The site on ribosomal protein bS6 poses a mixed chemical problem. It offers a sheet studded with aliphatic and aromatic side chains, a strand edge with backbone groups free to pair, and flanking helices that carry plenty of charge. A minibinder has to cover the greasy parts without stranding the polar groups among them.

The target sequence: MLSKKFYESYVIFDGNLDDSAIEDLIKKYESLFSKNEIDVVNIVRIGRKRLAYEIKRKVNGFYVCFEINSPPGLITKLERAYILDENILRYLTIFVSAKTLAEKDEHFKHKAIMQAKFEDTKAKELKEELEKSAELEKTADNENNESESSKEKAL

The starting binder, 69 residues long: GKIFKVKIPSPEAPFSEETYHEKIIELMEIPEPENFPEQGKKYELRIRLVEENGELYIQIELKEIEDEQ

Here is the predicted structure of the unmutated complex.
């Protein structure tokens, strides 16, 4: 059996494309994966979102994550296909080791446990923690960066 | 390699697949794009539960991988 590794392959398609064109692109890559013995574990259609900044003169993107098992050597070939595709604004390929997958699953389970405990034991402490955290973060994040700069310019 | 950290307040926000994907997208949208993600570079995911200033966070890191040493 070929050594395959798990990847999360994120792609931003041009958000100005209609839904039919987006689905055609997704099917194109599904076919590419199938022809190259890349297993598709899941396809996450994250959806259409406004970009935080302009990419290739576009302001909207359609985000997709292909969750795949692939030989590492094929990842470079896949990324070349992304580069050549004029409909792809940006991509990010992430290797996820078996150890990290196990840790990710553990964090999902841990969160369910924390939610239950939060309802029972932390309501009062949460109020106190929020007061302390909000005071620290508000003074660090907002006032120092914006207010201080503006005041000095006004002189 | 490059390590990007994203704080997720653990008790207030469920760590789910949807939240995870949202945080990765935030990393893709860092305002200085020539520094991350750099095309042609490969990244490995690291996720850790960390405690800072008495609060818990989920730290998401993308560590740059070199394909050959």
């Amino acid at each position: 059996m070929l050594s395959k590794k798990f990847y999360e392959s994120y792609v931003i398609f041009d958000g100005n494309l209609d839904d039919s064109a987006i689905e055609d692109l997704i099917k194109k890559y599904e076919s590419l994966f199938s022809k190259n013995e890349i297993d598709v574990v899941n396809i996450v259609r994250i959806g259409r979102k406004r970009l935080a900044y302009e990419i290739k003169r576009k302001v909207n993107g359609f985000y997709v994550c292909f969750e795949i098992n692939s030989p590492p050597g094929l990842i470079t070939k896949l990324e070349r296909a992304y580069i050549l595709d004029e409909n792809i604004l940006r991509y990010l390929t992430i290797f996820v080791s078996a150890k990290t997958l196990a840790e990710k699953d553990e964090h999902f389970k841990h969160k369910a446990i924390m939610q239950a405990k939060f309802e029972d034991t932390k309501a009062k402490e949460l109020k106190e923690e929020l007061e302390k955290s909000a005071e620290l973060e508000k003074t660090a994040d907002n006032e120092n960066n914006e207010s201080e700069s503006s005041k000095e310019k006004a002189l | 390699g490059k390590i990007f950290k994203v704080k997720i307040p653990s008790p207030e926000a469920p760590f789910s697949e949807e939240t995870y994907h949202e945080k990765i997208i935030e990393l893709m949208e860092i305002p200085e794009p020539e520094n991350f993600p750099e095309q042609g570079k490969k990244y490995e995911l690291r996720i850790r539960l960390v405690e800072e200033n008495g609060e818990l966070y989920i730290q998401i890191e993308l560590k740059e991988i070199e394909d050959e040493q």

Every structure and outcome here comes from a prediction, and no binding was measured. Each variant makes two substitutions in the best binder so far, called the template, so neither can take sole credit or blame.

## Variant 1: positions 30 and 42

We begin with isoleucine 30 to glycine and lysine 42 to arginine. The binder's helical Ile30 only grazes the target's Tyr53, while its loop residue Lys42 touches the target's Ile75, hydrogen-bonds to Thr76 and forms a salt bridge with Glu79.

The modelled interface improves, and this becomes the template. Gly30 makes a backbone hydrogen bond to the target's Arg90. Arg42 keeps lysine's partners and also lies against the target's Glu79 and Thr93, perhaps because its flat guanidinium group offers more surface.

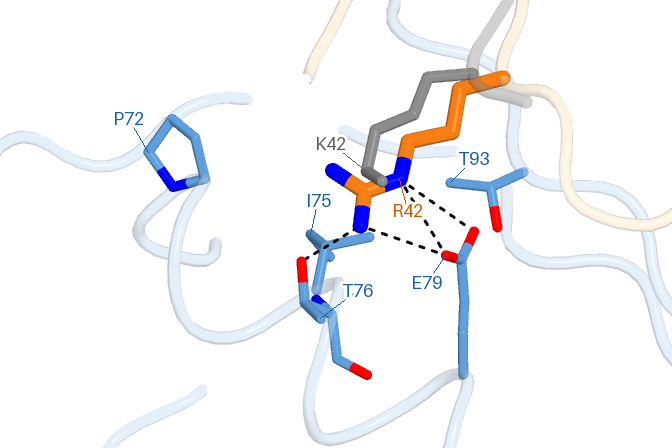
Lysine 42 to arginine, with the old side chain gray, the new one orange, and target residues including Ile75, Thr76 and Glu79 blue. In every panel, a dashed line is a polar contact in that particular model; the text follows the consensus of the predictions, so the two can differ.

## Variant 2: positions 32 and 42

Next come glutamate 32 to tyrosine, at a loop position with no steady contact, and arginine 42 to glutamine, which replaces the partner of the target's Thr76 and Glu79.

The pair is predicted to be tolerated, with no real gain, so the template stays. Tyr32 brushes the target's Tyr53, and Gln42 retains only the contact with Ile75. The salt bridge seems dispensable, at least in this combination.

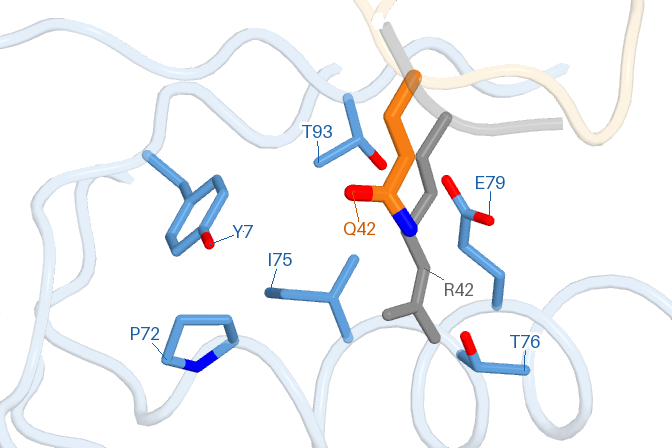
Arginine 42 to glutamine, near the target's Ile75, Thr76 and Glu79.

## Variant 3: positions 18 and 45

This variant combines glutamate 18 to tyrosine with leucine 45 to tryptophan. Helical Glu18 has no lasting contact. Leu45, on the binder's second strand, pairs its backbone with the target's Phe95 and rests against Val96 and Thr100.

It scores far below the template. Tyr18 finds no partner. Trp45 keeps the backbone pairing but trades leucine's packing for the target's Ile94, which the binder's Leu62 no longer touches. The indole may be crowding a space suited to leucine.

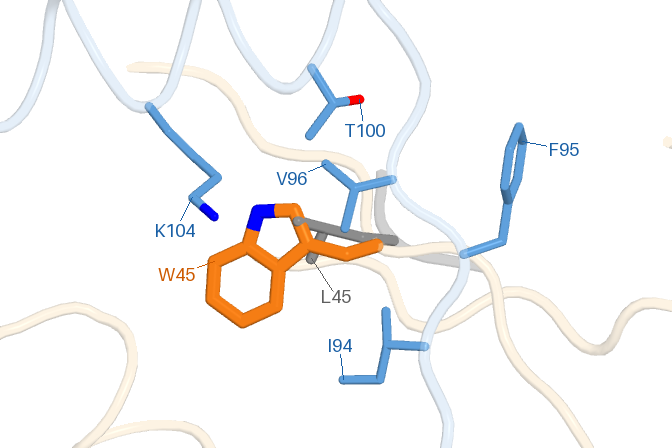
Leucine 45 to tryptophan, among the target's Ile94, Phe95, Val96 and Thr100.

## Variant 4: positions 24 and 39

Here the substitutions are isoleucine 24 to glutamine and glutamine 39 to isoleucine. From the binder's helix, Ile24 meets the target's Tyr10 and Ile94. Loop residue Gln39 lies along the target's Arg90 and Tyr91, hydrogen-bonding to the latter's backbone.

The variant comes out behind in the prediction. Gln24 loses the target's Ile94, and Ile39 keeps only its packing with Tyr91. An amide now sits on a greasy patch and a hydrocarbon replaces a hydrogen-bonding group, and either could be costly.

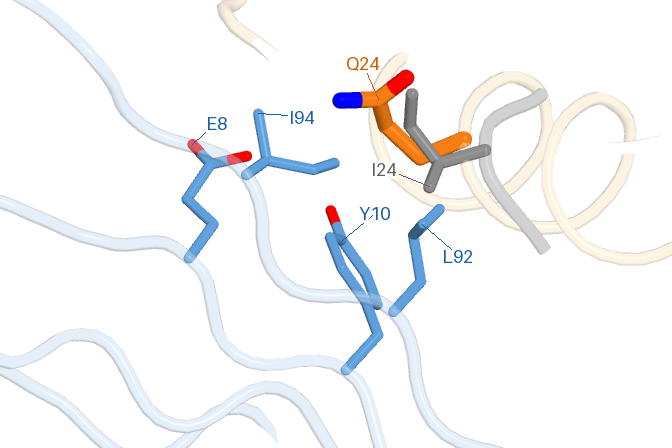
Isoleucine 24 to glutamine, beside the target's Tyr10 and Ile94.

## Variant 5: positions 12 and 44

Glutamate 12 to arginine alters a loop residue with no steady partner, and glutamate 44 to glutamine alters a strand residue lying against the target's Phe95.

The prediction is essentially unchanged, and the template is retained. Arg12 skims the target's Lys111 and Gln44 still meets Phe95, suggesting that this contact does not need a charge.

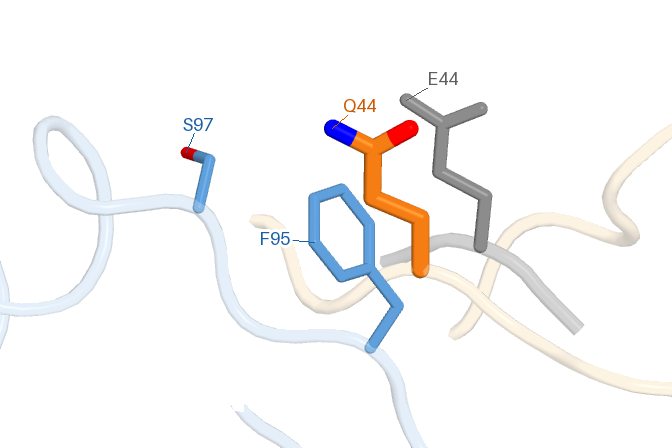
Glutamate 44 to glutamine, next to the target's Phe95 and Ser97.

## Variant 6: positions 16 and 31

Now take serine 16 to asparagine and proline 31 to valine. Ser16, just before the binder's helix, has no regular contact. Pro31, at the helix's far end, leans on the target's Tyr53.

This pair comes out ahead in the prediction and is carried forward. Asn16 only grazes the target's Phe108, and Val31 has no steady contact. The benefit may be indirect: the binder's Phe15 gains the target's His107 and Lys111, and its Ala13 makes a backbone hydrogen bond to that lysine.

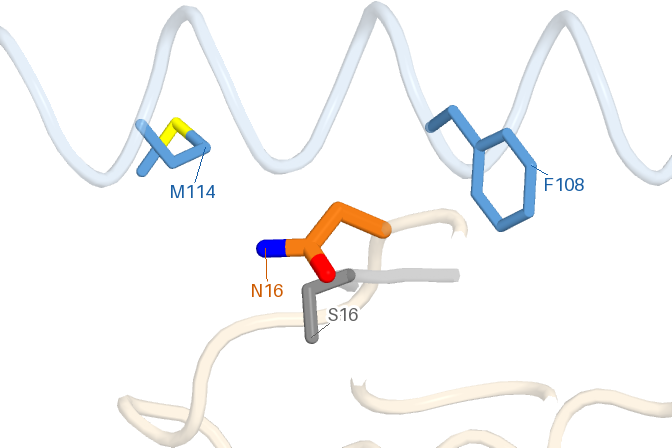
Serine 16 to asparagine, with the target's Phe108 and Met114.

## Variant 7: positions 62 and 68

The substitutions are leucine 62 to glycine and glutamate 68 to phenylalanine. Leu62, on the binder's third strand, touches the target's Ile94. Glu68, near the binder's end, forms a salt bridge with the target's Lys5 and contacts Pro72.

The modelled interface deteriorates. Phe68 gives up the salt bridge but settles among the target's Tyr7, Pro72, Ile75 and Phe95, while Gly62 loses its contact. Glycine is a poor strand former and leaves a gap, which may outweigh the new aromatic packing.

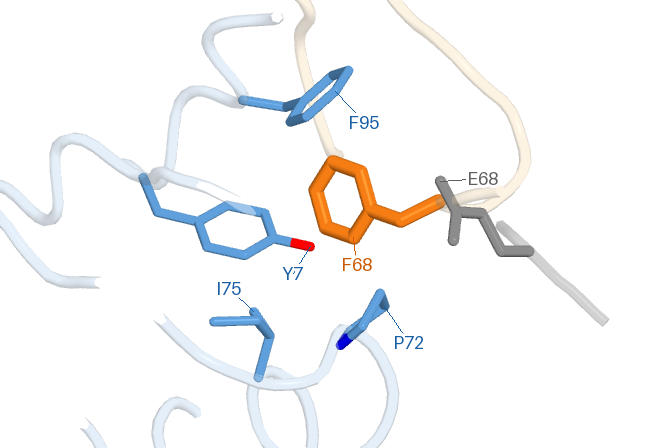
Glutamate 68 to phenylalanine near the target's Tyr7, Pro72, Ile75 and Phe95, with the old binder laid onto the new pose.

## Variant 8: positions 14 and 25

Proline 14 to leucine is paired with isoleucine 25 to tryptophan. In its loop, Pro14 just reaches the target's Gln115, while helical Ile25 fits against the target's Ile46, Lys49 and Tyr63.

The combination is predicted to be very damaging. Leu14 has no steady contact, and Trp25 keeps only the target's Tyr63. A broad, rigid ring probably cannot nestle where isoleucine does, and losing proline may also loosen the loop.

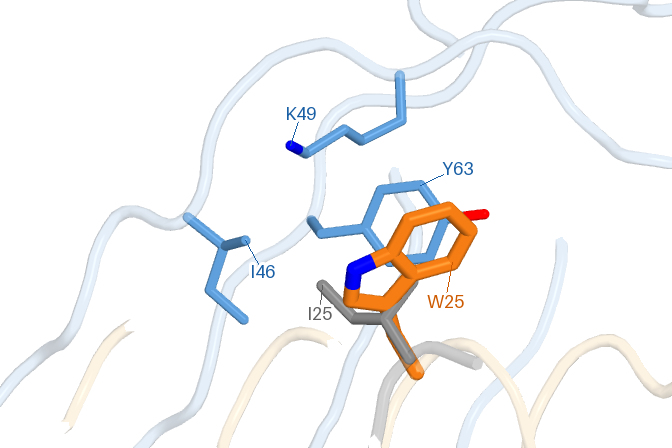
Isoleucine 25 to tryptophan, facing the target's Ile46, Lys49 and Tyr63.

## Variant 9: positions 15 and 46

Consider phenylalanine 15 to tyrosine with arginine 46 to aspartate. Phe15 reaches from a loop to the target's helical His107, Phe108 and Lys111. Arg46, on the second strand, has only a glancing contact with the target's Thr100.

The result scores well below the template. Tyr15 loses the target's His107, and Asp46 makes no steady contact. The added hydroxyl may displace the ring, or aspartate, which favors strands less than arginine does, may unsettle the binder.

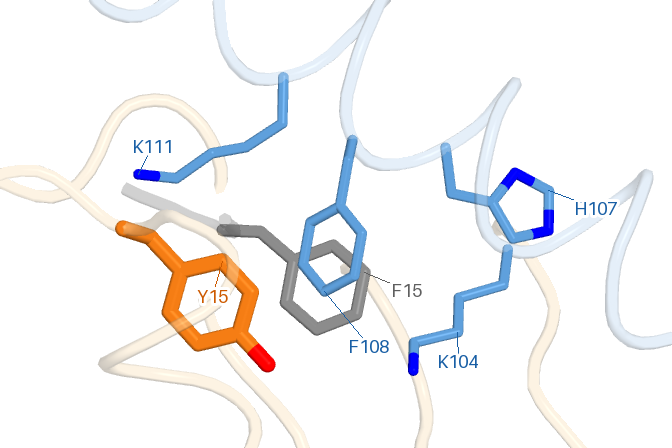
Phenylalanine 15 to tyrosine, by the target's His107, Phe108 and Lys111.

## Variant 10: positions 36 and 42

Two loop residues change: phenylalanine 36 to leucine and arginine 42 to tyrosine. In the current template, Phe36 rests on the target's Arg90, and Arg42 contacts Ile75 and hydrogen-bonds to Thr76.

In the prediction, this variant falls behind. Both new residues keep those partners, so their own contacts do not explain the result. Farther away, the binder's Ala13 and Phe15 lose contacts with the target's Lys111 and His107, respectively.

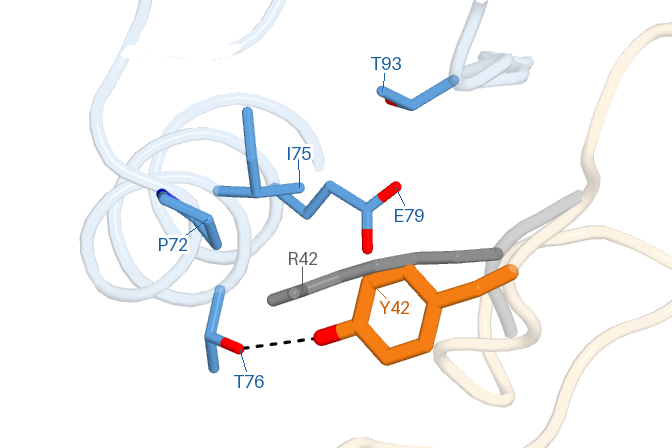
Arginine 42 to tyrosine, alongside the target's Ile75, Thr76 and Glu79.

## Variant 11: positions 29 and 36

Glutamate 29 to valine comes with phenylalanine 36 to proline. Helical Glu29 touches the target's Ala52 and Tyr63 and hydrogen-bonds to that tyrosine. Phe36 still lies on the target's Arg90.

The pair is predicted to be advantageous and becomes the template. Val29 makes a backbone hydrogen bond to the target's Tyr53, and Pro36 lightly touches Tyr53 and Arg90. The binder's Met28 also gains packing with that arginine. Proline may stiffen the loop in a useful shape, though the contacts alone do not settle this.

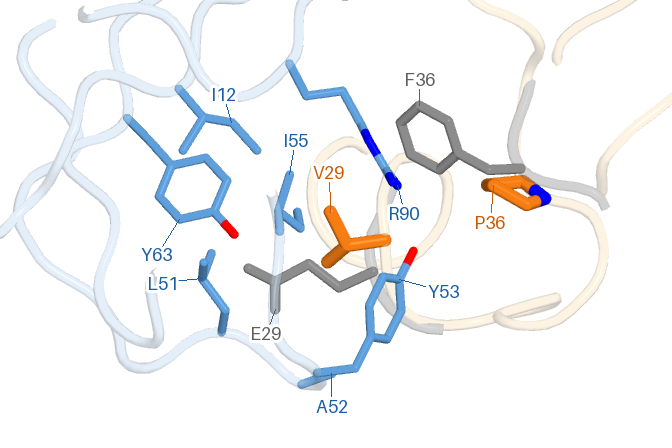
Glutamate 29 to valine and phenylalanine 36 to proline, near the target's Ala52, Tyr53, Tyr63 and Arg90.

## Variant 12: positions 36 and 62

Proline 36 to glutamate and leucine 62 to lysine introduce charges. Pro36 brushes the target's Tyr53 and Arg90, and Leu62 sits against its Ile94.

The variant scores far below the template, and its placement on the target is too uncertain to read contacts from. Lysine at a hydrophobic position is a plausible cause, consistent with the earlier glycine there, but the loop may also miss its proline.

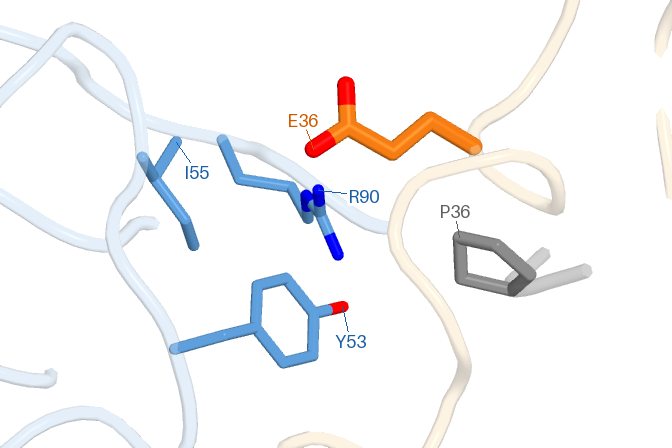
Proline 36 to glutamate near the target's Tyr53, Ile55 and Arg90, with the variant laid onto the earlier design's pose.

## Variant 13: positions 17 and 47

Next are glutamate 17 to glycine and isoleucine 47 to lysine. Glu17 starts the binder's helix, touching the target's Phe108 and sitting near the like-charged Glu67. Ile47, on the second strand, lies against the target's Lys104 and His107.

The modelled interface deteriorates sharply. Gly17 loses its contacts, and Lys47 only skims the target's Glu103 and Lys104. Glycine may weaken the helix, while lysine probably covers the target's surface less well than isoleucine.

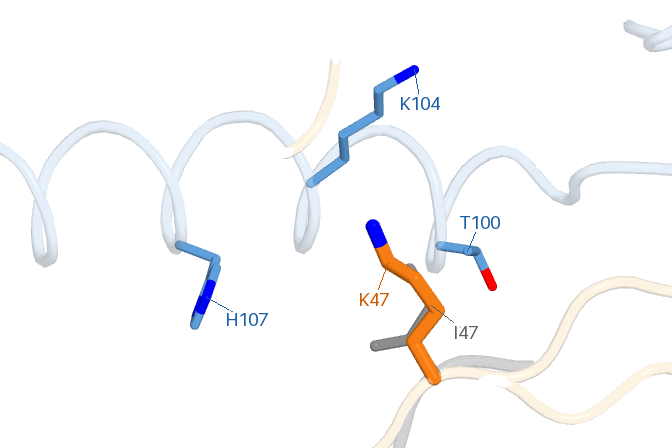
Isoleucine 47 to lysine, opposite the target's Thr100, Lys104 and His107.

## Variant 14: positions 24 and 45

Isoleucine 24 to leucine and leucine 45 to methionine both preserve hydrophobicity. Ile24 contacts the target's Tyr10 and Ile94, and Leu45 its Phe95, Val96 and Thr100.

Together they are predicted to be highly damaging. Leu24 loses the target's Ile94, as glutamine did. Met45 keeps leucine's partners and reaches that same isoleucine, as tryptophan did. Exact shape seems to matter around this target residue, beyond greasiness alone.

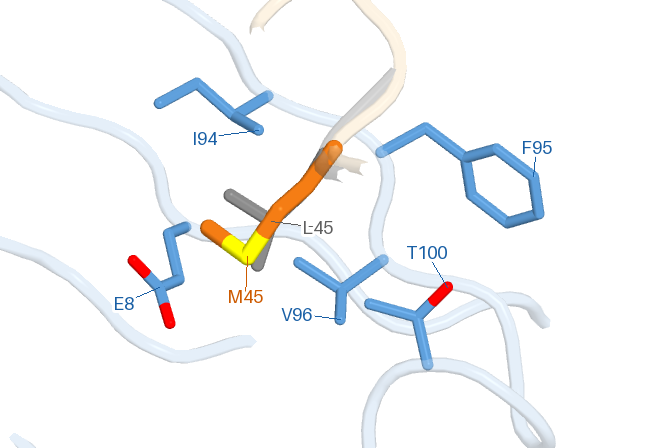
Leucine 45 to methionine, amid the target's Ile94, Phe95, Val96 and Thr100.

## Variant 15: positions 20 and 47

Tyrosine 20 to phenylalanine removes a hydroxyl, and isoleucine 47 to valine a methyl group. Helical Tyr20 hydrogen-bonds to the target's Glu8 and also contacts Lys104 and Phe108. Ile47 meets the target's Lys104 and His107.

This variant comes out far behind in the prediction. Phe20 loses the target's Glu8 entirely, and Val47 no longer reaches His107. Leaving a carboxylate without its hydrogen-bond donor could be expensive, as could the shorter reach.

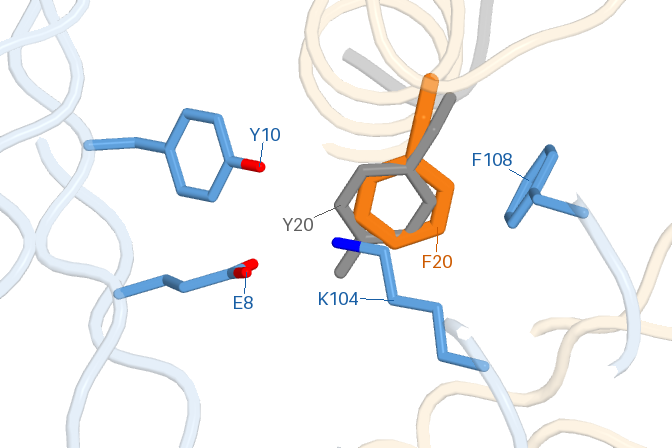
Tyrosine 20 to phenylalanine, with the target's Glu8, Lys104 and Phe108.

## Variant 16: positions 13 and 25

Alanine 13 to aspartate accompanies another try of isoleucine 25 to tryptophan. The backbone of Ala13 hydrogen-bonds to the target's Lys111, and Ile25 touches its Ile46, Lys49 and Tyr63.

The design scores much lower than the template. Asp13 merely grazes the target's Lys111, despite their opposite charges. Trp25 reaches the target's Ile12 and keeps Tyr63, but again loses Ile46 and Lys49, adding to the suspicion that it fits poorly.

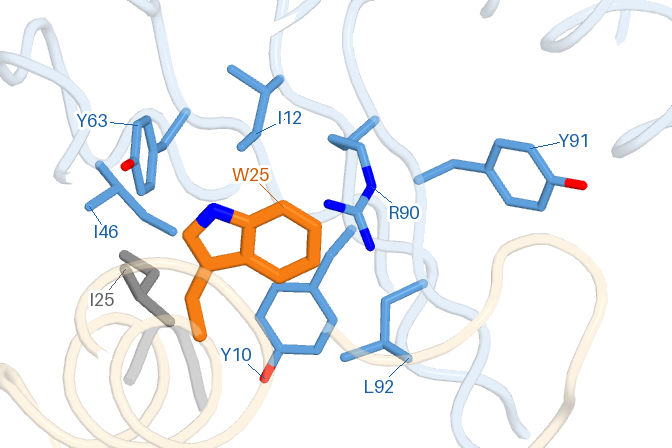
Isoleucine 25 to tryptophan, near the target's Ile12, Ile46 and Tyr63.

## Variant 17: positions 22 and 25

Both glutamate 22 to valine and isoleucine 25 to lysine fall in the binder's helix. Glu22 lightly touches the target's Lys49, a partner that Ile25 shares along with Ile46 and Tyr63.

The modelled interface deteriorates badly. Val22 has no steady contact. Lys25 keeps the target's Tyr63 and Lys49, but brings a like charge close to the latter, which probably repels it. As with tryptophan, contact with the target's Ile46 disappears.

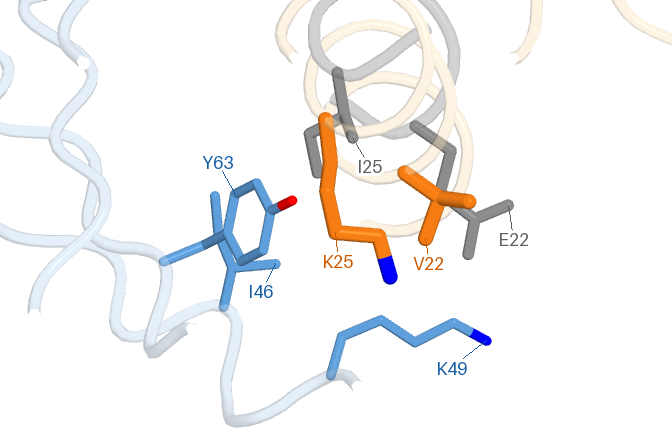
Isoleucine 25 to lysine and glutamate 22 to valine, by the target's Ile46, Lys49 and Tyr63.

## Variant 18: positions 17 and 42

Glutamate 17 to leucine is combined with arginine 42 to lysine. Glu17 contacts the target's Phe108, near Glu67. Arg42 now touches the target's Ile75 and Thr93, hydrogen-bonds to Thr76 and the Pro72 backbone, and forms a salt bridge with Glu79.

The prediction puts this pair far behind. Leu17 only brushes the target's Lys104 and Phe108, while Lys42 keeps the salt bridge but loses the hydrogen bonds. Since glutamine at 42 was tolerated earlier, position 17 may bear much of the cost. An acid at a helix's start often stabilizes it, which would fit the glycine result too.

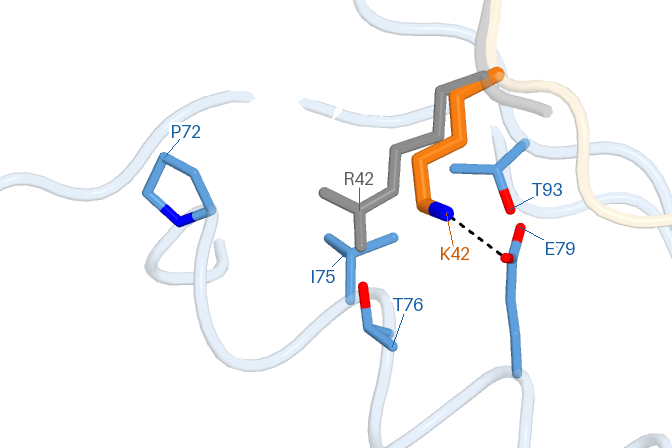
Arginine 42 to lysine, with the target's Pro72, Ile75, Thr76 and Glu79.

## Variant 19: positions 28 and 58

Here we have methionine 28 to phenylalanine and isoleucine 58 to proline. Helical Met28 nestles among the target's Tyr10, Ile12, Arg90, Tyr91 and Leu92, with a backbone hydrogen bond to Arg90. Ile58, on the third strand, touches the target's His107 and Lys111.

The variant scores below the template. Phe28 keeps the packing partners but loses the hydrogen bond, and Pro58 loses its contacts. Proline may disrupt the strand, and the rigid ring may shift the helix slightly.

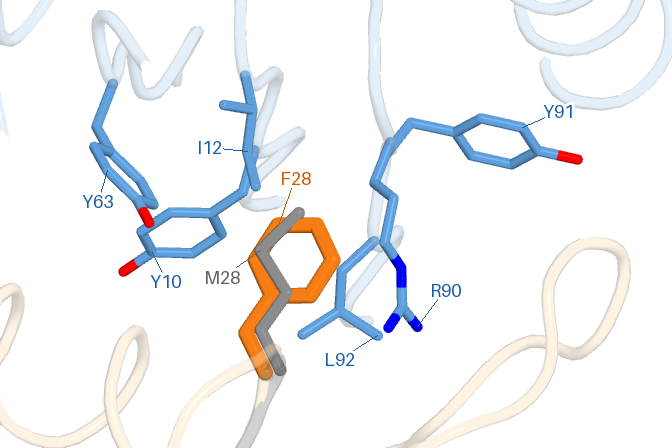
Methionine 28 to phenylalanine, among the target's Tyr10, Ile12, Arg90, Tyr91 and Leu92.

## The resulting design

The best design overall is variant 11, which scores far above the start and has a confidently predicted interface. It carries serine 16 to asparagine, glutamate 29 to valine, isoleucine 30 to glycine, proline 31 to valine, phenylalanine 36 to proline and lysine 42 to arginine.

Its sequence: GKIFKVKIPSPEAPFNEETYHEKIIELMVGVEPENPPEQGKRYELRIRLVEENGELYIQIELKEIEDEQ

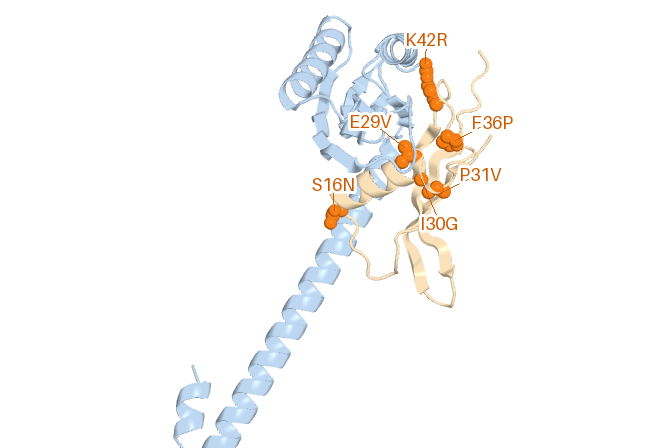
The whole final complex, with the target pale blue, the binder pale orange, and side chains that differ from the start as orange spheres.

## What this target wants

Allowing for the paired substitutions, the predictions favor closely fitted hydrophobic side chains over the target's sheet. The binder's Ile24 and Leu62 cover the target's Ile94, its Ile25 meets Ile46 and Tyr63, and its flexible Met28 lies between Tyr10 and Leu92. The binder's Tyr43 and Leu45 pair their backbones with the target's strand at Thr93 and Phe95, while its Phe15, Ile47 and Ile58 cover the helix around the target's His107.

The favored polar groups have specific partners: the binder's Tyr20 with the target's Glu8, His21 with Tyr10, and Gln39 with the Tyr91 backbone. Arginine at binder position 42 suits the target's Thr76 and Glu79, although glutamine was tolerated. Glutamate at 17 appears worth keeping despite the nearby acid.

The predictions disfavor tryptophan at binder positions 25 and 45, lysine at 25, 47 and 62, and glycine or proline in the contacting strand positions tested. Even conservative swaps at 20, 24, 45 and 47 appear in much poorer variants. The modelled gains come instead from the binder's loops and the far end of its helix, with the central side chains left in place.